A nanobody against an ArnR1-like winged helix-turn-helix protein

An aspartate on a helix, just past the end of a strand, is the landmark of this site, with the starting nanobody's CDR3 gathered around it. It belongs to our target, an ArnR1-like winged helix-turn-helix domain-containing protein from Ignisphaera aggregans. Every structure and binding outcome here is computed, and nothing has been measured.

The target sequence, possibly a single domain of the protein: MNRKRNKLLIVMDILETLSRESIAPTRLAIHVNMPYDRLINILRELESKGLIKIVDGSHSRSVVLTDKGLKLLEELRRIKNILSEYGLL

The starting nanobody: QVQLQESGGGLVQAGGSLRLSCAASGSGGRILVMGWYRQAPGKEREFVAGIDYEGSTKYADSVKGRFTISRDNDTVYLQMNSLKPEDTAVYYCAARLTVGDGDSTRGAYWGQGTQVTVSS

The two are predicted to dock like this:
Amino acid sequence: MNRKRNKLLIVMDILETLSRESIAPTRLAIHVNMPYDRLINILRELESKGLIKIVDGSHSRSVVLTDKGLKLLEELRRIKNILSEYGLL
Amino acid sequence: QVQLQESGGGLVQAGGSLRLSCAASGSGGRILVMGWYRQAPGKEREFVAGIDYEGSTKYADSVKGRFTISRDNDTVYLQMNSLKPEDTAVYYCAARLTVGDGDSTRGAYWGQGTQVTVSS
Repeated sequence: MNRKRNKLLIVMDILETLSRESIAPTRLAIHVNMPYDRLINILRELESKGLIKIVDGSHSRSVVLTDKGLKLLEELRRIKNILSEYGLL
Repeated sequence: QVQLQESGGGLVQAGGSLRLSCAASGSGGRILVMGWYRQAPGKEREFVAGIDYEGSTKYADSVKGRFTISRDNDTVYLQMNSLKPEDTAVYYCAARLTVGDGDSTRGAYWGQGTQVTVSS
């Protein structure tokens, strides 16, 4: 059974990935199984809220997590754990 | 995961200098911020200096003009000049995989620390 991921789960997947590594947007799109154009729109929204940063290098771009983004991820993990304790996940 | 190895601590007379080094290894991600903290006996750990991936630096007021932080890839240095007995502490290296203020400890990896003792 396939269910479309809601935005919360997509954002959490992005933040979890970035908590372990900085990554190019093209590789991140593959990692989270999303078309590039959709991912870029989400990333620009997250960057506008200060949750991530897109950094330009000499020859490539990478996506990195901010301290605020890590704080949000920690809260999301806590909520996920609570829901799991109640059998809602 | 990220492992940090400090070196360069020791005993020095007031007015002297020391250079601390810290090498990071074992990370799958880029180390975006590195820094130094210190903890004297009976006190809370306090920020000393930080440097980000762009080379932007931040210093605690108590060390400005005397300490210089620098970075070469995943190795961070702290040049400590004009040392005072008040600088006596265990100095900890810190590294983060996130961008932000140089004095943030959120998500930081820590070294085991190196003792600096400044005698009067």

Numbering runs sequentially along each chain, with no antibody scheme. The aspartate is target D67, which forms a salt bridge with binder R96 and hydrogen bonds with binder T98 and S104. Binder V99 pairs its backbone with target L65 and D67, while binder R106 leans on target K71 and makes a salt bridge with E74. Outside CDR3, binder L32 and Y53 rest on the target's strand residues V64 and V55, respectively.

We begin with R96K, at the CDR3 arginine that pairs with target D67. This mutant is worth a look, because it is predicted to improve binding. The lysine keeps the salt bridge, so the contacts do not explain the gain, though a smaller charged tip may fit more easily beside the aspartate. R96K is carried forward.

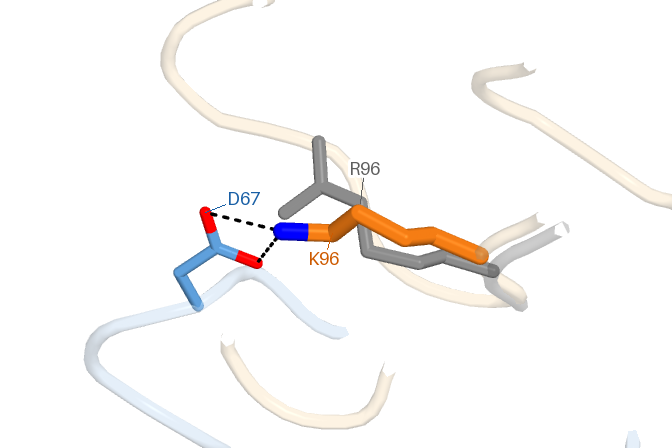
R96K beside target D67, with the old side chain in gray, the new one in orange and the target in blue. Each close-up shows one of several predicted models, with close polar atoms joined by dashes; the text counts only contacts that most of the models share.

S104R replaces the CDR3 serine that hydrogen bonds to target D67. In this mutant the modelled binding is far weaker than in the best design so far. The nanobody no longer takes up a reliable position, so there are no new contacts to read. Another positive charge near an aspartate sounds attractive, but arginine is probably too large for the serine's place. S104 stays.

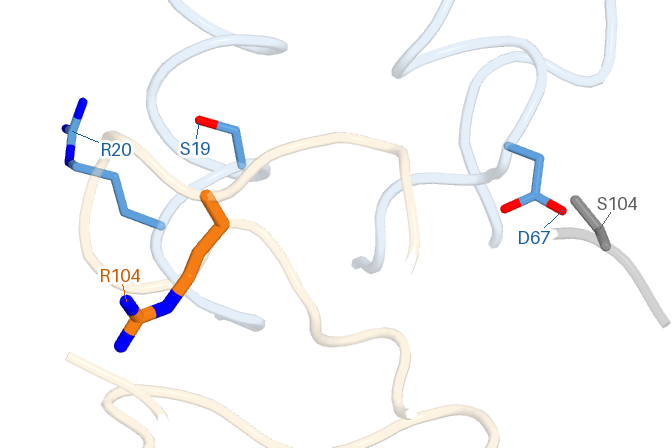
S104R laid onto the earlier design's pose, with target S19, R20 and D67.

G100A adds a methyl group to a CDR3 glycine that only grazes target D67. Predicted affinity declines. The nanobody sits differently, and the alanine brushes target K53 instead. Glycine allows backbone angles that other residues find costly, and the loop may need that freedom right after V99. We keep the glycine.

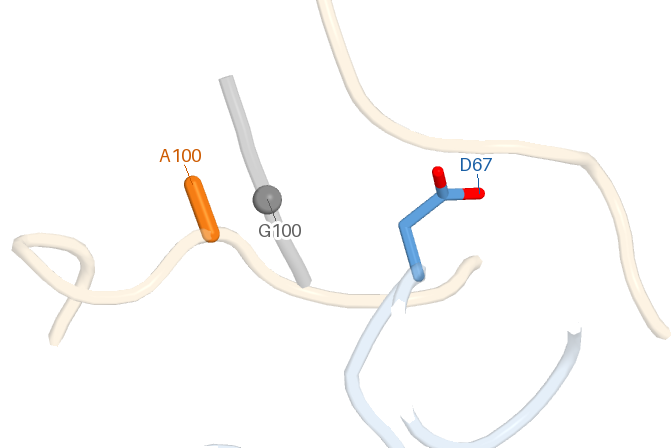
G100A shown with target D67.

In CDR1, L32Y changes the leucine lying against target V64. The mutant deserves attention, because it is expected to bind much more tightly. The tyrosine retains V64 and also reaches target S22, both leaning on it and hydrogen bonding to it. The larger side chain plausibly covers surface that leucine leaves open. L32Y joins R96K in the best design so far.

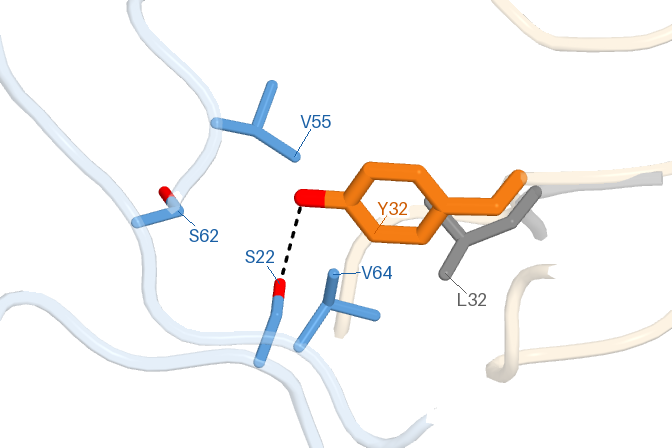
L32Y with target S22, V55, S62 and V64.

S104F returns to the CDR3 serine, which in the current model makes only light contact with target D67. The computed association is far weaker than that of the best design so far, and no trustworthy placement emerges. With both a charged and an aromatic replacement faring so poorly, bulk is the likely common problem, although losing the serine hydroxyl could also matter. The serine is retained.

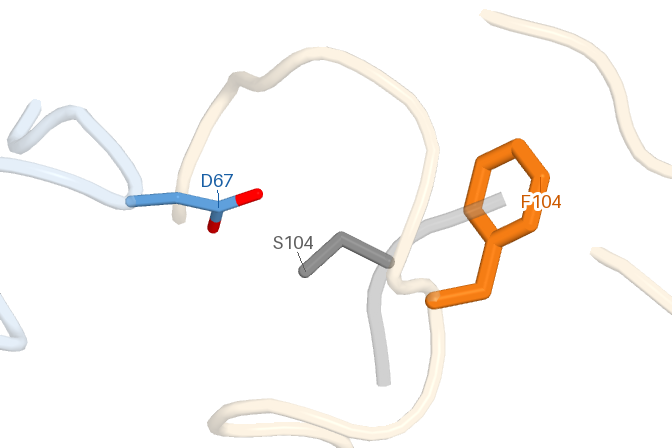
S104F shown with target D67.

Y32F removes the hydroxyl from the binder tyrosine that contacts target V64 and hydrogen bonds to S22. Predicted affinity is about unchanged. The phenylalanine gives up the hydrogen bond but lies against target S22, V55 and V64. This suggests that the advantage over leucine comes mainly from the aromatic ring, and that the hydrogen bond is dispensable. Y32 remains in place.

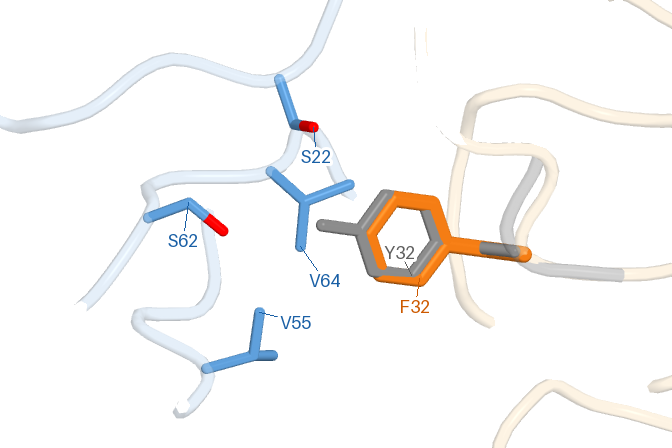
Y32F with target S22, V55, S62 and V64.

T98I alters the CDR3 threonine that nestles against target L65, T66 and L70 and hydrogen bonds to D67. It merits a look, because it severely impairs predicted binding. The model cannot settle on a placement for this mutant. Isoleucine both removes the hydroxyl and adds bulk, and this result alone cannot separate the two effects. We stay with threonine.

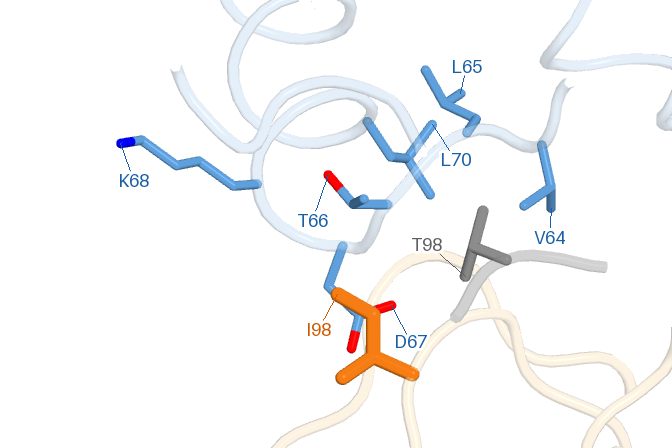
T98I laid onto the earlier design's pose, with target V64, L65, T66, D67, K68 and L70.

Next door, V99Q replaces the valine whose side chain touches target K53, V64 and T66 and whose backbone pairs with L65 and D67. Modelled binding is much weaker than in the best design so far. The backbone hydrogen bonds survive, but the side-chain packing goes, as do the hydrogen bond from binder Y32 to target S22 and the contact of binder Y53 with target V55. A new salt bridge between binder E54 and target K53 does not make up the difference. A compact, nonpolar residue that favors an extended backbone seems better suited to this strand edge than a long polar one, and V99 is kept.

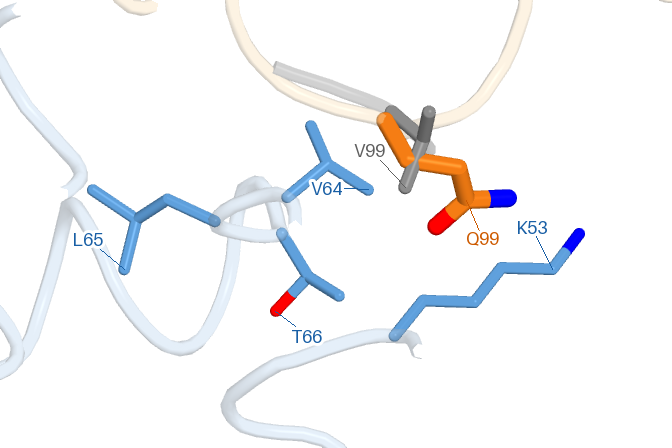
V99Q with target K53, V64, L65 and T66.

R30W swaps a CDR1 arginine that lightly brushes target S22 and V55. The affinity prediction shows a decline. The tryptophan merely skims target S22 and S62, so its large ring finds no real seat. These faint contacts do not explain the loss, and the mutation is dropped.

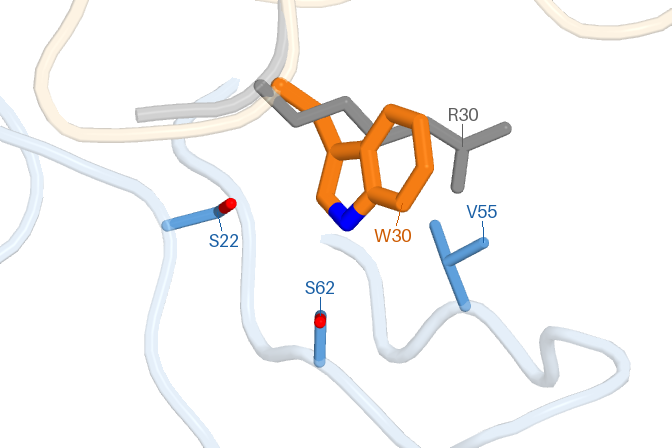
R30W with target S22, V55 and S62.

In CDR2, Y53R replaces the tyrosine that rests on target V55 and, in the current model, hydrogen bonds to target K53. This one is worth examining, because it is predicted to weaken binding greatly. The arginine makes only glancing contact with target S22 and V64, and binder Y32 loses its hold on S22 as well. A flexible cation is probably a poor substitute for a flat ring over a valine, especially with a target lysine close by. Binder Y53 stays.

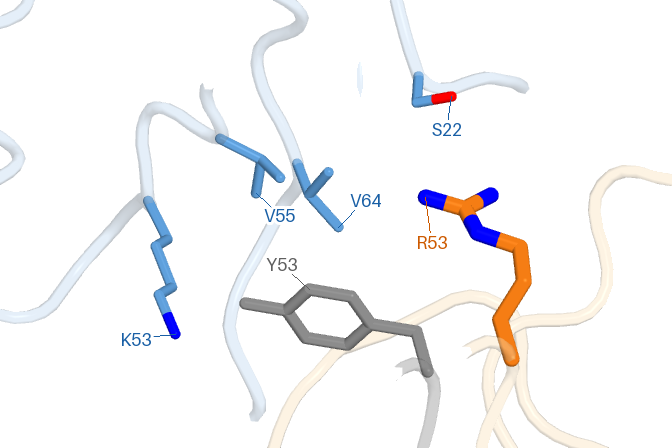
Binder Y53R with target S22, K53, V55 and V64.

G102L puts a side chain on a CDR3 glycine that has no persistent contact with the target. The mutant's computed binding is stronger than that of the best design so far. The leucine has no lasting contact either, so the interface offers no direct explanation. It might restrict the loop to a useful shape, but that is conjecture. G102L is carried forward with R96K+L32Y.

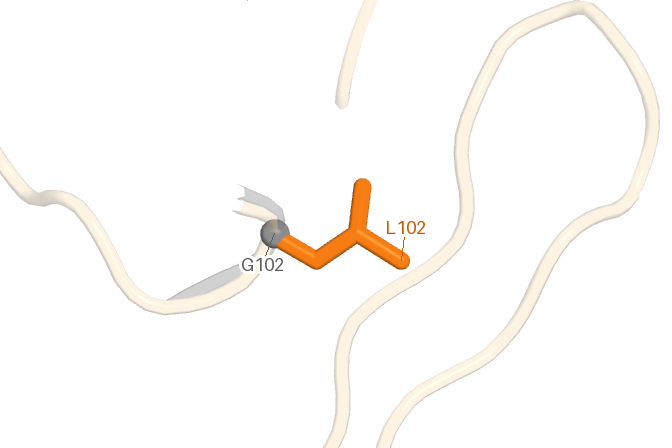
G102L, with no target residue close enough to be drawn.

T98V exchanges the threonine's hydroxyl for a methyl, at the binder position that touches target L65, T66 and L70 and hydrogen bonds to D67. Expected affinity falls. Valine preserves the packing but loses the hydrogen bond. Elsewhere, binder Y32 picks up target V55 and binder D101 gains a backbone hydrogen bond to D67, without rescuing the mutant. Since valine and threonine are nearly the same shape, the hydroxyl appears to matter, and the larger loss with isoleucine suggests a size limit too. T98 is retained.

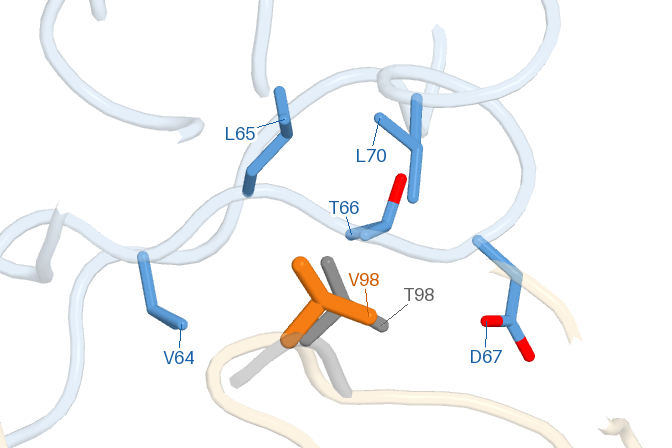
T98V with target V64, L65, T66, D67 and L70.

V99Q now comes up in the design carrying L102, where the valine still contacts target K53, V64 and T66 and pairs with the backbone of L65 and D67. The repeat is informative, because it is again predicted to impair binding severely. This time the glutamine holds on to V64 along with the backbone bonds, but binder Y32 again loses its hydrogen bond to target S22, and binder Y53 its contact with V55. The valine probably helps position the neighboring loops as well as its own, and it stays.

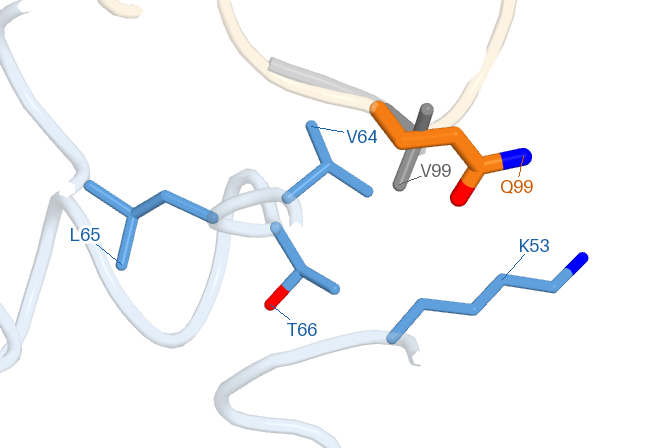
V99Q in the design carrying L102, with target K53, V64, L65 and T66.

G28A changes a CDR1 glycine that just grazes target E21. Modelled binding is about as strong as in the best design so far. The alanine grazes E21 in the same way, as one might expect at the rim of an interface, and it is not adopted.

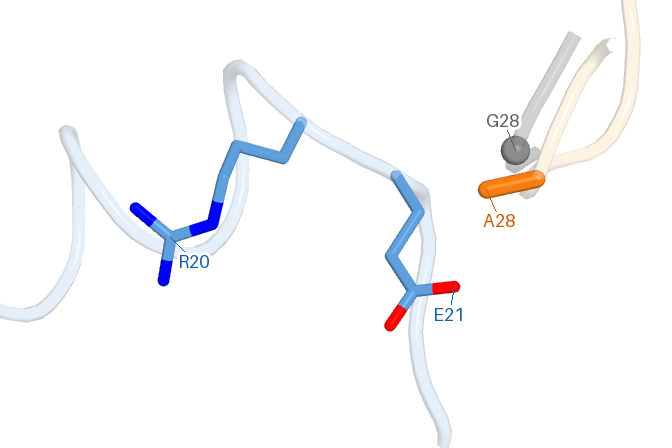
G28A with target R20 and E21.

G28Y places a much larger residue at that same glycine beside target E21. Predicted affinity shows no real departure from the best design so far. The tyrosine has no consistent target contact, although binder Y32 gains one with target V55. The position seems to have room to spare and little to grip, so G28 remains.

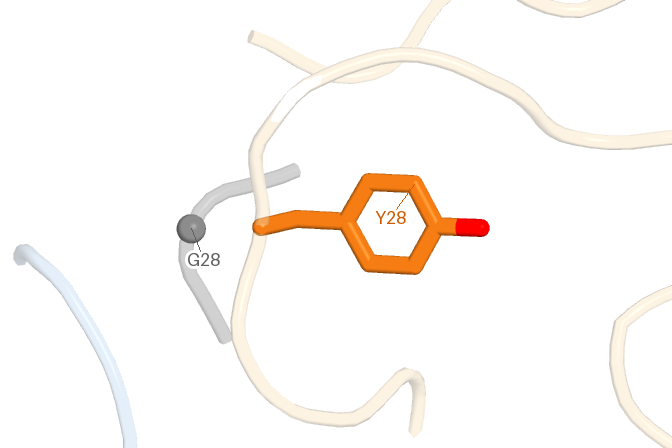
G28Y, with no target residue close enough to be drawn.

G107E introduces an acid at a CDR3 glycine in slight contact with target L70. It is worth considering, because it sharply reduces predicted binding. The glutamate lies against L70 but brings its negative charge close to target E74. Binder T98 loses contact with target T66, and binder R106 with D67, while new contacts from binder Y32 to target V55 and from binder D101 to D67, through a backbone hydrogen bond, do not compensate. Charge repulsion is a likely cause, perhaps along with crowding where glycine takes no room. The mutation is discarded.

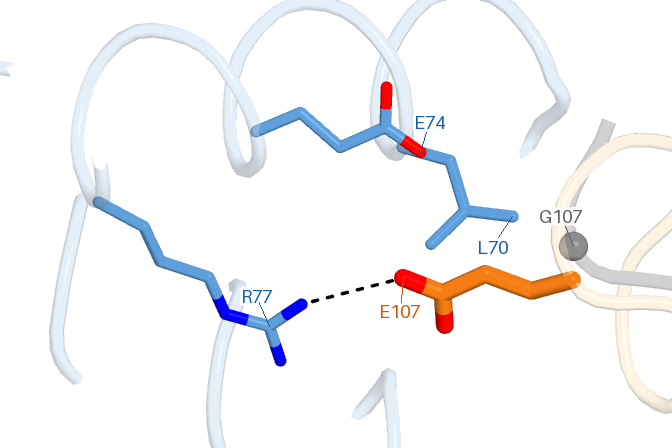
G107E with target L70, E74 and R77.

The best design overall is L32Y+R96K+G102L, which has a confidently modelled interface and is predicted to bind far better than the starting nanobody.

Its sequence: QVQLQESGGGLVQAGGSLRLSCAASGSGGRIYVMGWYRQAPGKEREFVAGIDYEGSTKYADSVKGRFTISRDNDTVYLQMNSLKPEDTAVYYCAAKLTVGDLDSTRGAYWGQGTQVTVSS

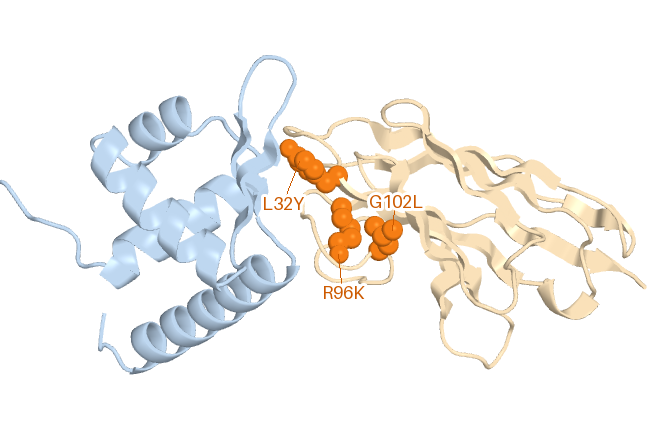
The whole final complex, with the target in pale blue, the binder in pale orange and the side chains that differ from the start as orange spheres.

The predictions favor a binder that meets target D67 with closely fitting polar groups: a positive charge at binder position 96, where lysine does better than arginine, a threonine at 98 and a small serine at 104. Along the target's strands they favor valine at binder position 99, its backbone paired with target L65 and D67, an aromatic ring at 32 over target S22 and V64, and tyrosine at 53 over target V55. Binder R106 supplies the countercharge to target E74, though it is never varied. Leucine at binder position 102 helps for reasons the contacts do not reveal, and position 28 accepts both small and large residues. On the binder, the models argue against bulk at 104, loss of the hydroxyl at 98, long polar side chains at 99 or 53, tryptophan at 30, giving up the glycine at 100, and an acid at 107 next to target E74.